Student: The target is a chalcone isomerase domain-containing protein from Alteromonadales.

Target sequence: MHKLINVTLLWCLILPYAWSGTQTSLPAENFKGEQKLSSILSSKRFITTGEATFSILFWDLYKSQLRTTSGRYPISLKEEQLIFNINYLADISSEDLIKRTIEQWQHQDISKETYTHYIKQLKNIWPNITKGDSLAILIKNDKSVFYFNGQYIGGINDDIFGQLFINIWLDKKTSQPTLRAQLLGANLNE

Starting binder: MSYEDLSPAEKDERIDRMIDELEELADELEEEYEAEGLSDAESRRRIGAELAAAAIPHAATLSPDDAPRFIMKFYVNFSEYFDEPDDE

Predicted complex (target, then binder):
Amino acid sequence: MHKLINVTLLWCLILPYAWSGTQTSLPAENFKGEQKLSSILSSKRFITTGEATFSILFWDLYKSQLRTTSGRYPISLKEEQLIFNINYLADISSEDLIKRTIEQWQHQDISKETYTHYIKQLKNIWPNITKGDSLAILIKNDKSVFYFNGQYIGGINDDIFGQLFINIWLDKKTSQPTLRAQLLGANLNE
Amino acid sequence: MSYEDLSPAEKDERIDRMIDELEELADELEEEYEAEGLSDAESRRRIGAELAAAAIPHAATLSPDDAPRFIMKFYVNFSEYFDEPDDE
């Protein structure tokens, strides 16, 4: 396959098809919105509901901040949006992020059949975390979008995941009720 | 050889061995407290306290940058002993 005629016919069919089919990027087709968290925050008003530091023993492991479009929680995701941001103070692997998420859903009696579908998607989205990194989620009606250090890294397009995920921190049955209280404003009026 | 002289891979292996030692301790305590007839809730509280007491000396041998990484791994591996168990 060397002559221009032969190479052009075969390579043109292979190269354009392979490049356009696989390299037009599924992320561009799946997300046609903001690629930067900073653009989201500048285009729509989000109001902090609370902030919390998660600590084990004598070590701070992450700091977190919850924002909603009303500054209140609970909200209707049909009408409002939320952003939850974590600034990590310790390394954590993507595998351990997944493991912890499964354990928290199990703690809340969420069935394996409900969450297994999302775990496969999260494995494709979540990176390994190094101290100083941030991971944020924007949740709205039918979409949840993840940002790593302010940059889009993936999303989940349905109306179930967002509430299911944020309930790990914000449901009354959370494993960390002090963290929940702080995220809902217990320390902002001081 | 001090901890700071270890390579990154040797540091990871040291931390993994610390987690393995704590896992062995948790398993031993679970068997002991089951044999004593403790409730699951009381067993978790006592094991959690003993794991915490054992983890602190391990963390103290690590660098300031690696102690939080060890504690994060500790929490992820032993979170059932520190989460609110039955007050739900």

All structures and binding effects here are computed from a model's assessment of the interface, not measured.

What does the binder change D40E+A60D do?

Tutor: Asp40 and Ala60, in helix 2, have no steady target contact. Predicted binding is unchanged, and neither replacement engages the target. The starting design remains the reference, the best so far.

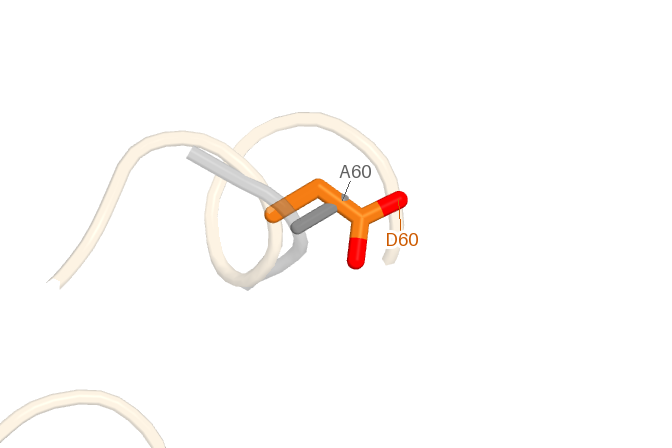
A60D, with the old side chain gray and the new orange; target residues, blue in close-ups, are too distant to appear here. Each close-up shows one of several predicted models, with close polar atoms joined by dashes; the text goes by what most predictions agree on, which may be fewer bonds.

Student: And P68I+M72I?

Tutor: In helix 3, Pro68 rests on target Trp59 and Ala90, and Met72 on target Leu61, Tyr88, Ala90 and Ile92. This candidate comes out far behind in the prediction. It cannot be placed reliably on the target. Branched isoleucine may fit poorly despite being hydrophobic, though either substitution could be responsible.

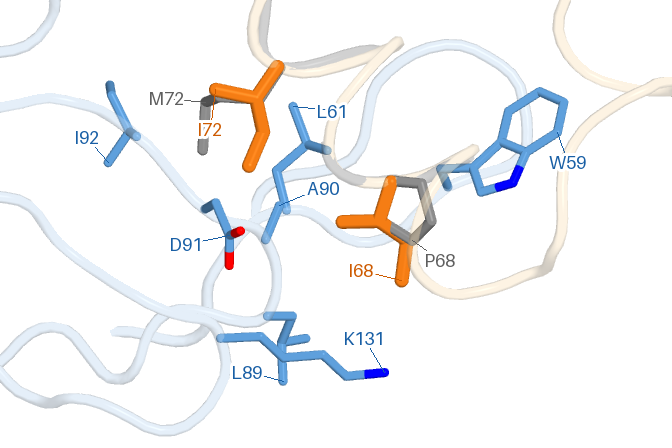
P68I+M72I laid onto the reference pose, near target Trp59, Leu61, Ala90 and Ile92.

Student: What about F74L+E88D?

Tutor: Phe74 in helix 3 touches target Ile56, while the tail's Glu88 grazes target Lys173. The pair is predicted to be harmless but is not kept. Neither new residue holds a contact, but binder Ala52 and Phe82 now meet target Leu57 and Ile56, respectively, perhaps compensating.

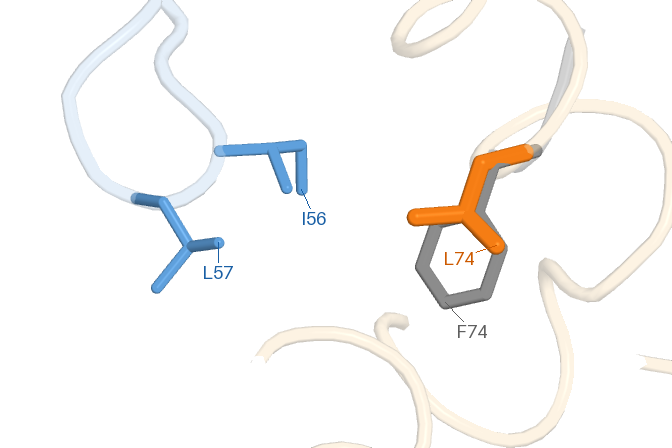
F74L beside target Ile56 and Leu57.

Student: How does V76H+E84R fare?

Tutor: Val76 in helix 3 lies against target Asp96 and Lys99. The tail's Glu84 touches target Pro177 and hydrogen-bonds to target Ser175, backbone to backbone. Predicted binding is reduced. His76 contacts target Ile92 and Arg100 instead, and Arg84 retains only the proline contact. Either the bulkier histidine or the lost backbone bond might explain it.

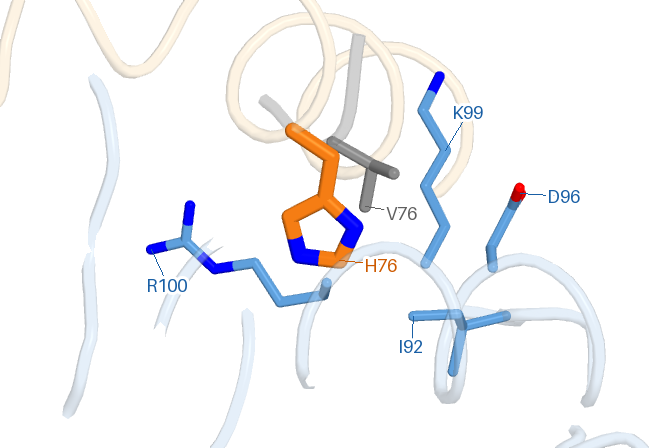
V76H among target Ile92, Asp96, Lys99 and Arg100.

Student: And A59D+R69Y+Y75L?

Tutor: Ala59 in helix 2 touches target Trp59. In helix 3, Arg69 forms a salt bridge with target Asp91, and Tyr75 meets target Phe54, Ile56 and Arg100, hydrogen-bonding to the last. The set is predicted to be very harmful. The binder shifts, Asp59 only brushes the tryptophan, and Tyr69 keeps contact without the salt bridge. Leu75 preserves the packing and adds target Leu61. A carboxylate beside an aromatic ring and the lost charge pairing are plausible costs.

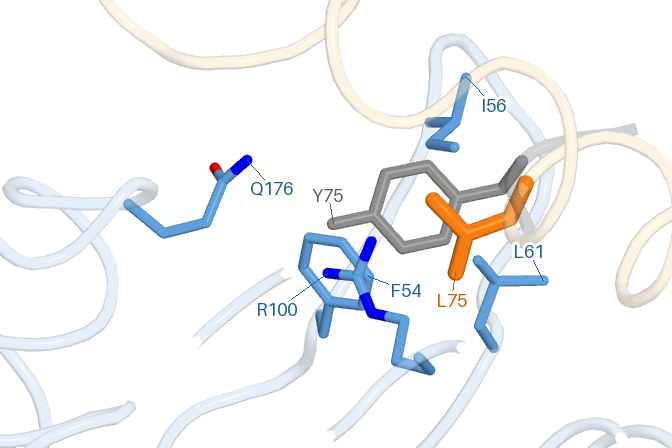
Y75L with target Phe54, Ile56, Leu61 and Arg100.

Student: What happens with A59R+R69H+E88D?

Tutor: Again, Ala59 touches target Trp59, Arg69 pairs with target Asp91, and Glu88 grazes target Lys173. Predicted binding is greatly reduced. Arg59 and His69 keep those neighbours, but the salt bridge disappears, as does one between binder Asp65 and target Lys131. Mostly neutral histidine probably replaces arginine poorly, and position 59 may need to stay small.

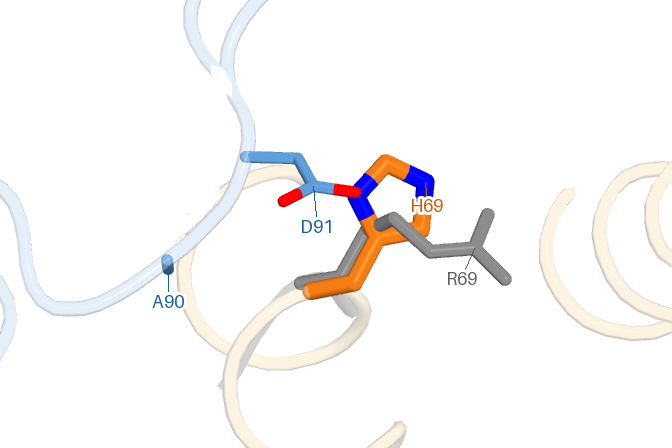
R69H next to target Ala90 and Asp91.

Student: What about E28A+Y75L?

Tutor: Glu28 in helix 1 has no steady contact, while Tyr75 sits against target Phe54, Ile56 and Arg100. This candidate comes out ahead in the prediction and becomes the reference. Leu75 keeps those partners without the hydrogen bond, suggesting that nonpolar packing suffices. Ala28 makes no contact, but its contribution cannot be separated.

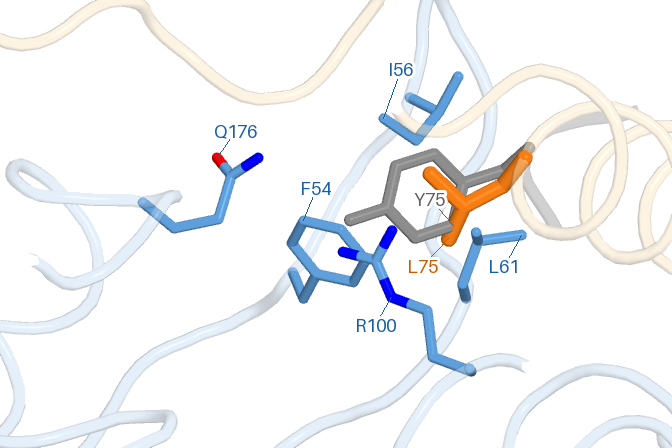
Y75L amid target Phe54, Ile56, Leu61, Arg100 and Gln176.

Student: And I56E+P68K?

Tutor: The binder's Ile56, in helix 2, leans on target Phe58, and Pro68 on target Trp59 and Ala90. The pair is predicted to be harmful. Glu56 loses its contact, Lys68 keeps only the tryptophan, and binder Ala59 lets go of that ring. Charged side chains seem ill suited to this largely nonpolar patch.

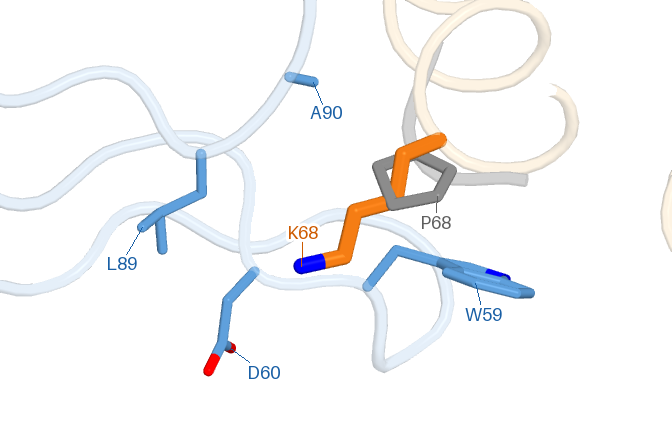
P68K near target Trp59, Asp60, Leu89 and Ala90.

Student: What does M1F+S2N+A67Q do?

Tutor: Met1 and Ser2, at the binder's tip, have no lasting contacts, while Ala67 in helix 3 touches target Trp59. Predicted binding is unchanged, so the reference stays. Gln67 adds a hydrogen bond to the tryptophan, possibly offset by binder Asp83 losing its links to target Arg100 and Gln104.

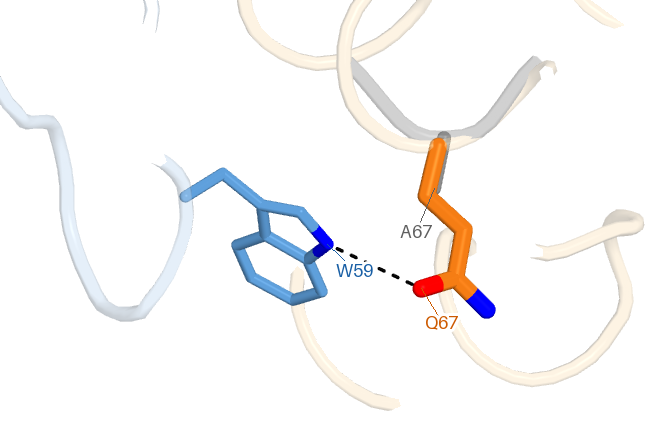
A67Q beside target Trp59.

Student: How about I56V+L75Y+F82L?

Tutor: Binder Ile56 touches target Phe58, and Leu75 meets target Phe54, Ile56 and Arg100. Phe82 in helix 3 has no steady partner. The candidate comes out level in the prediction and is set aside. Val56 preserves its contact, and Tyr75 restores the hydrogen bond to the arginine. In this company, tyrosine appears about as serviceable as leucine.

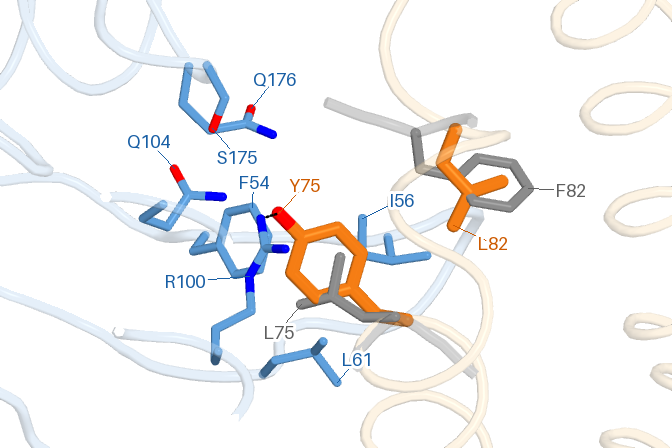
L75Y+F82L with target Phe54, Ile56, Arg100, Ser175 and Gln176.

Student: And M18Q+G48A+E88Q?

Tutor: Met18 in helix 1, Gly48 in helix 2 and the tail's Glu88 all lack stable target contacts. The substitutions are predicted to be harmless, probably because the new residues also stay out of the interface. None is carried forward.

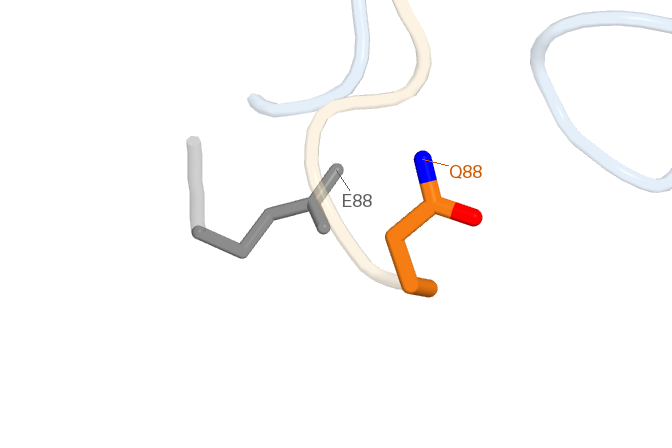
E88Q with the old binder laid onto the new pose and no target residue near enough to draw.

Student: What about E31A+A67Q+E80P?

Tutor: Ala67 touches target Trp59, whereas Glu31 in helix 1 and Glu80 in helix 3 have no steady partners. Predicted binding is improved, making this the reference. Gln67 both packs against the tryptophan and hydrogen-bonds to it. Binder Ala52 gains packing with target Leu57, and binder Ser79 with target Glu103. Since A67Q also appeared in a level candidate, Ala31 or Pro80 may contribute indirectly, without touching the target.

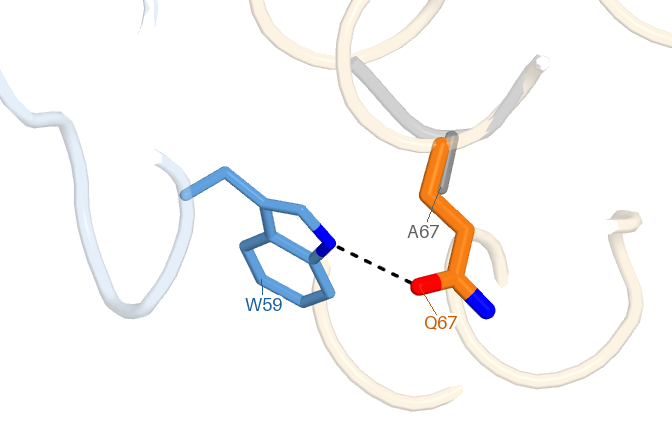
A67Q alongside target Trp59.

Student: And M1F+E13A?

Tutor: Neither Met1 nor Glu13, in helix 1, engages the target. Predicted binding is unchanged, consistent with replacements that also make no contact. The reference stands.

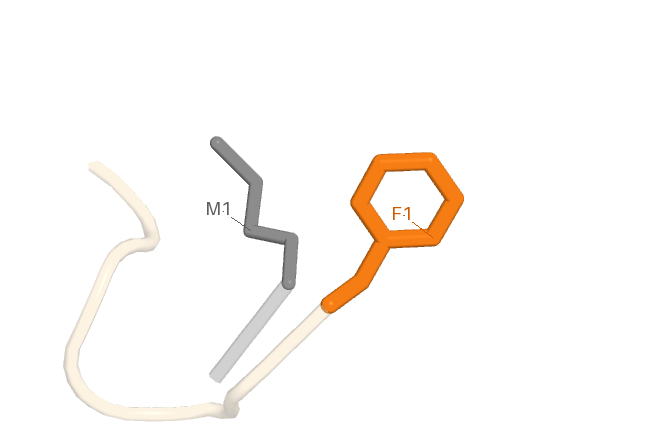
M1F, with no target residue close enough to show.

Student: How does E24V+A52G fare?

Tutor: Glu24 in helix 1 has no steady contact, and Ala52 in helix 2 rests on target Leu57. The pair is predicted to be helpful and joins the reference. Val24 makes no contact and Gly52 only skims that leucine, while binder Leu75 now reaches target Leu61. The binder may settle differently, but the contacts do not clearly explain the gain.

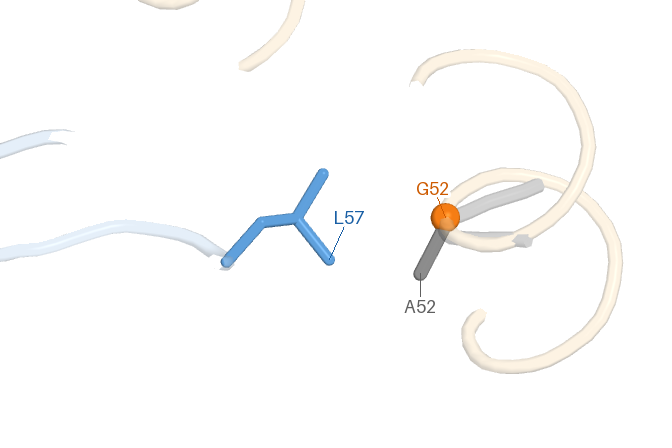
A52G next to target Leu57.

Student: What about R44W+S79G?

Tutor: Arg44 in helix 2 has no stable partner, while Ser79 in helix 3 hydrogen-bonds to target Arg100 and Glu103. This candidate comes out behind in the prediction. Trp44 finds no contact, and Gly79 scarcely reaches the arginine. Losing the serine hydroxyl is a likely cost, and glycine may also loosen the helix.

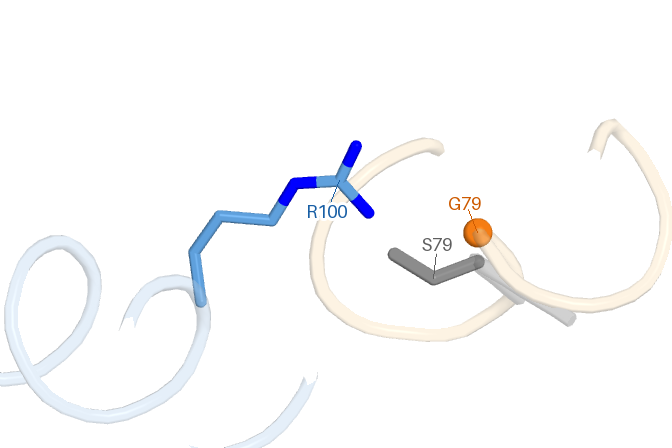
S79G near target Arg100, with the old binder laid onto the new pose.

Student: And A55G+Q67R+I71V?

Tutor: Ala55 in helix 2 grazes target Leu57, Gln67 bonds to target Trp59, and Ile71 in helix 3 nestles among target Ile56, Trp59 and Leu61. Predicted binding is sharply reduced. Val71 keeps its partners, Arg67 packs without the hydrogen bond, and Gly55 has no contact. Binder Ile56, Pro68 and Met72 lose target Phe58, Trp59 and Tyr88, respectively. The aromatic packing seems to loosen, though no single substitution can be blamed.

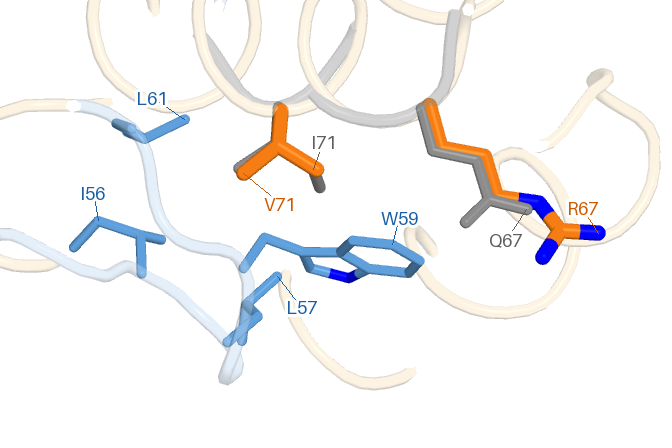
Q67R+I71V with target Ile56, Leu57, Trp59 and Leu61.

Student: What does Q67M+E84T do?

Tutor: Gln67 hydrogen-bonds to target Trp59, and Glu84 holds target Ser175 and Pro177. The pair is predicted to be very harmful. Thr84 keeps those contacts and adds hydrogen bonds, including one to target His107. Met67 touches the tryptophan without bonding, and binder Ile56 and Pro68 again lose aromatic partners. That repetition points tentatively to position 67.

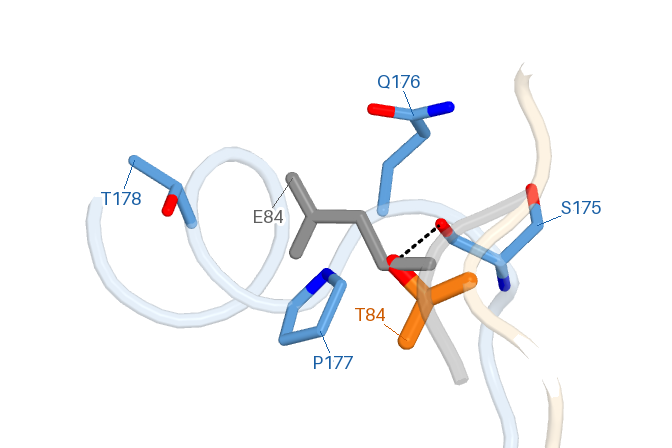
E84T beside target Ser175, Gln176, Pro177 and Thr178.

Student: Which design is best overall?

Tutor: The reference carrying E24V+E28A+E31A+A52G+A67Q+Y75L+E80P comes out far ahead of the start in the prediction, with a confidently modelled interface.

Its sequence: MSYEDLSPAEKDERIDRMIDELEVLADALEAEYEAEGLSDAESRRRIGAELGAAAIPHAATLSPDDQPRFIMKFLVNFSPYFDEPDDE

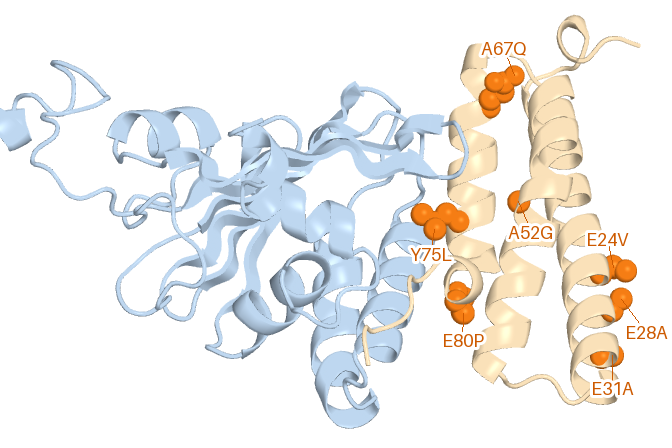
The final complex, with the target pale blue, the binder pale orange and side chains differing from the start as orange spheres.

Student: What does this target want from a binder?

Tutor: The predictions favor a nonpolar face centred on helix 3. Binder Pro68, Ile71 and Met72 cover target Ile56, Trp59, Leu61, Tyr88, Ala90 and Ile92, while leucine or tyrosine at 75 reaches target Phe54. From helix 2, isoleucine or valine at 56 meets target Phe58, and a small Ala59 meets target Trp59.

Around that face, they favor polar partners: Gln67 for target Trp59, Arg69 beside target Asp91, Ser79 for target Arg100 and Glu103, and the backbone at 84 for target Ser175. The final model lacks the Arg69 salt bridge, but has one between binder Lys73 and target Asp96.

They disfavor candidates with charges at binder positions 56, 59 or 68, isoleucines at 68 and 72, arginine or methionine at 67, histidine at 76, or glycine at 79. Because the substitutions come in groups, each preference remains an inference.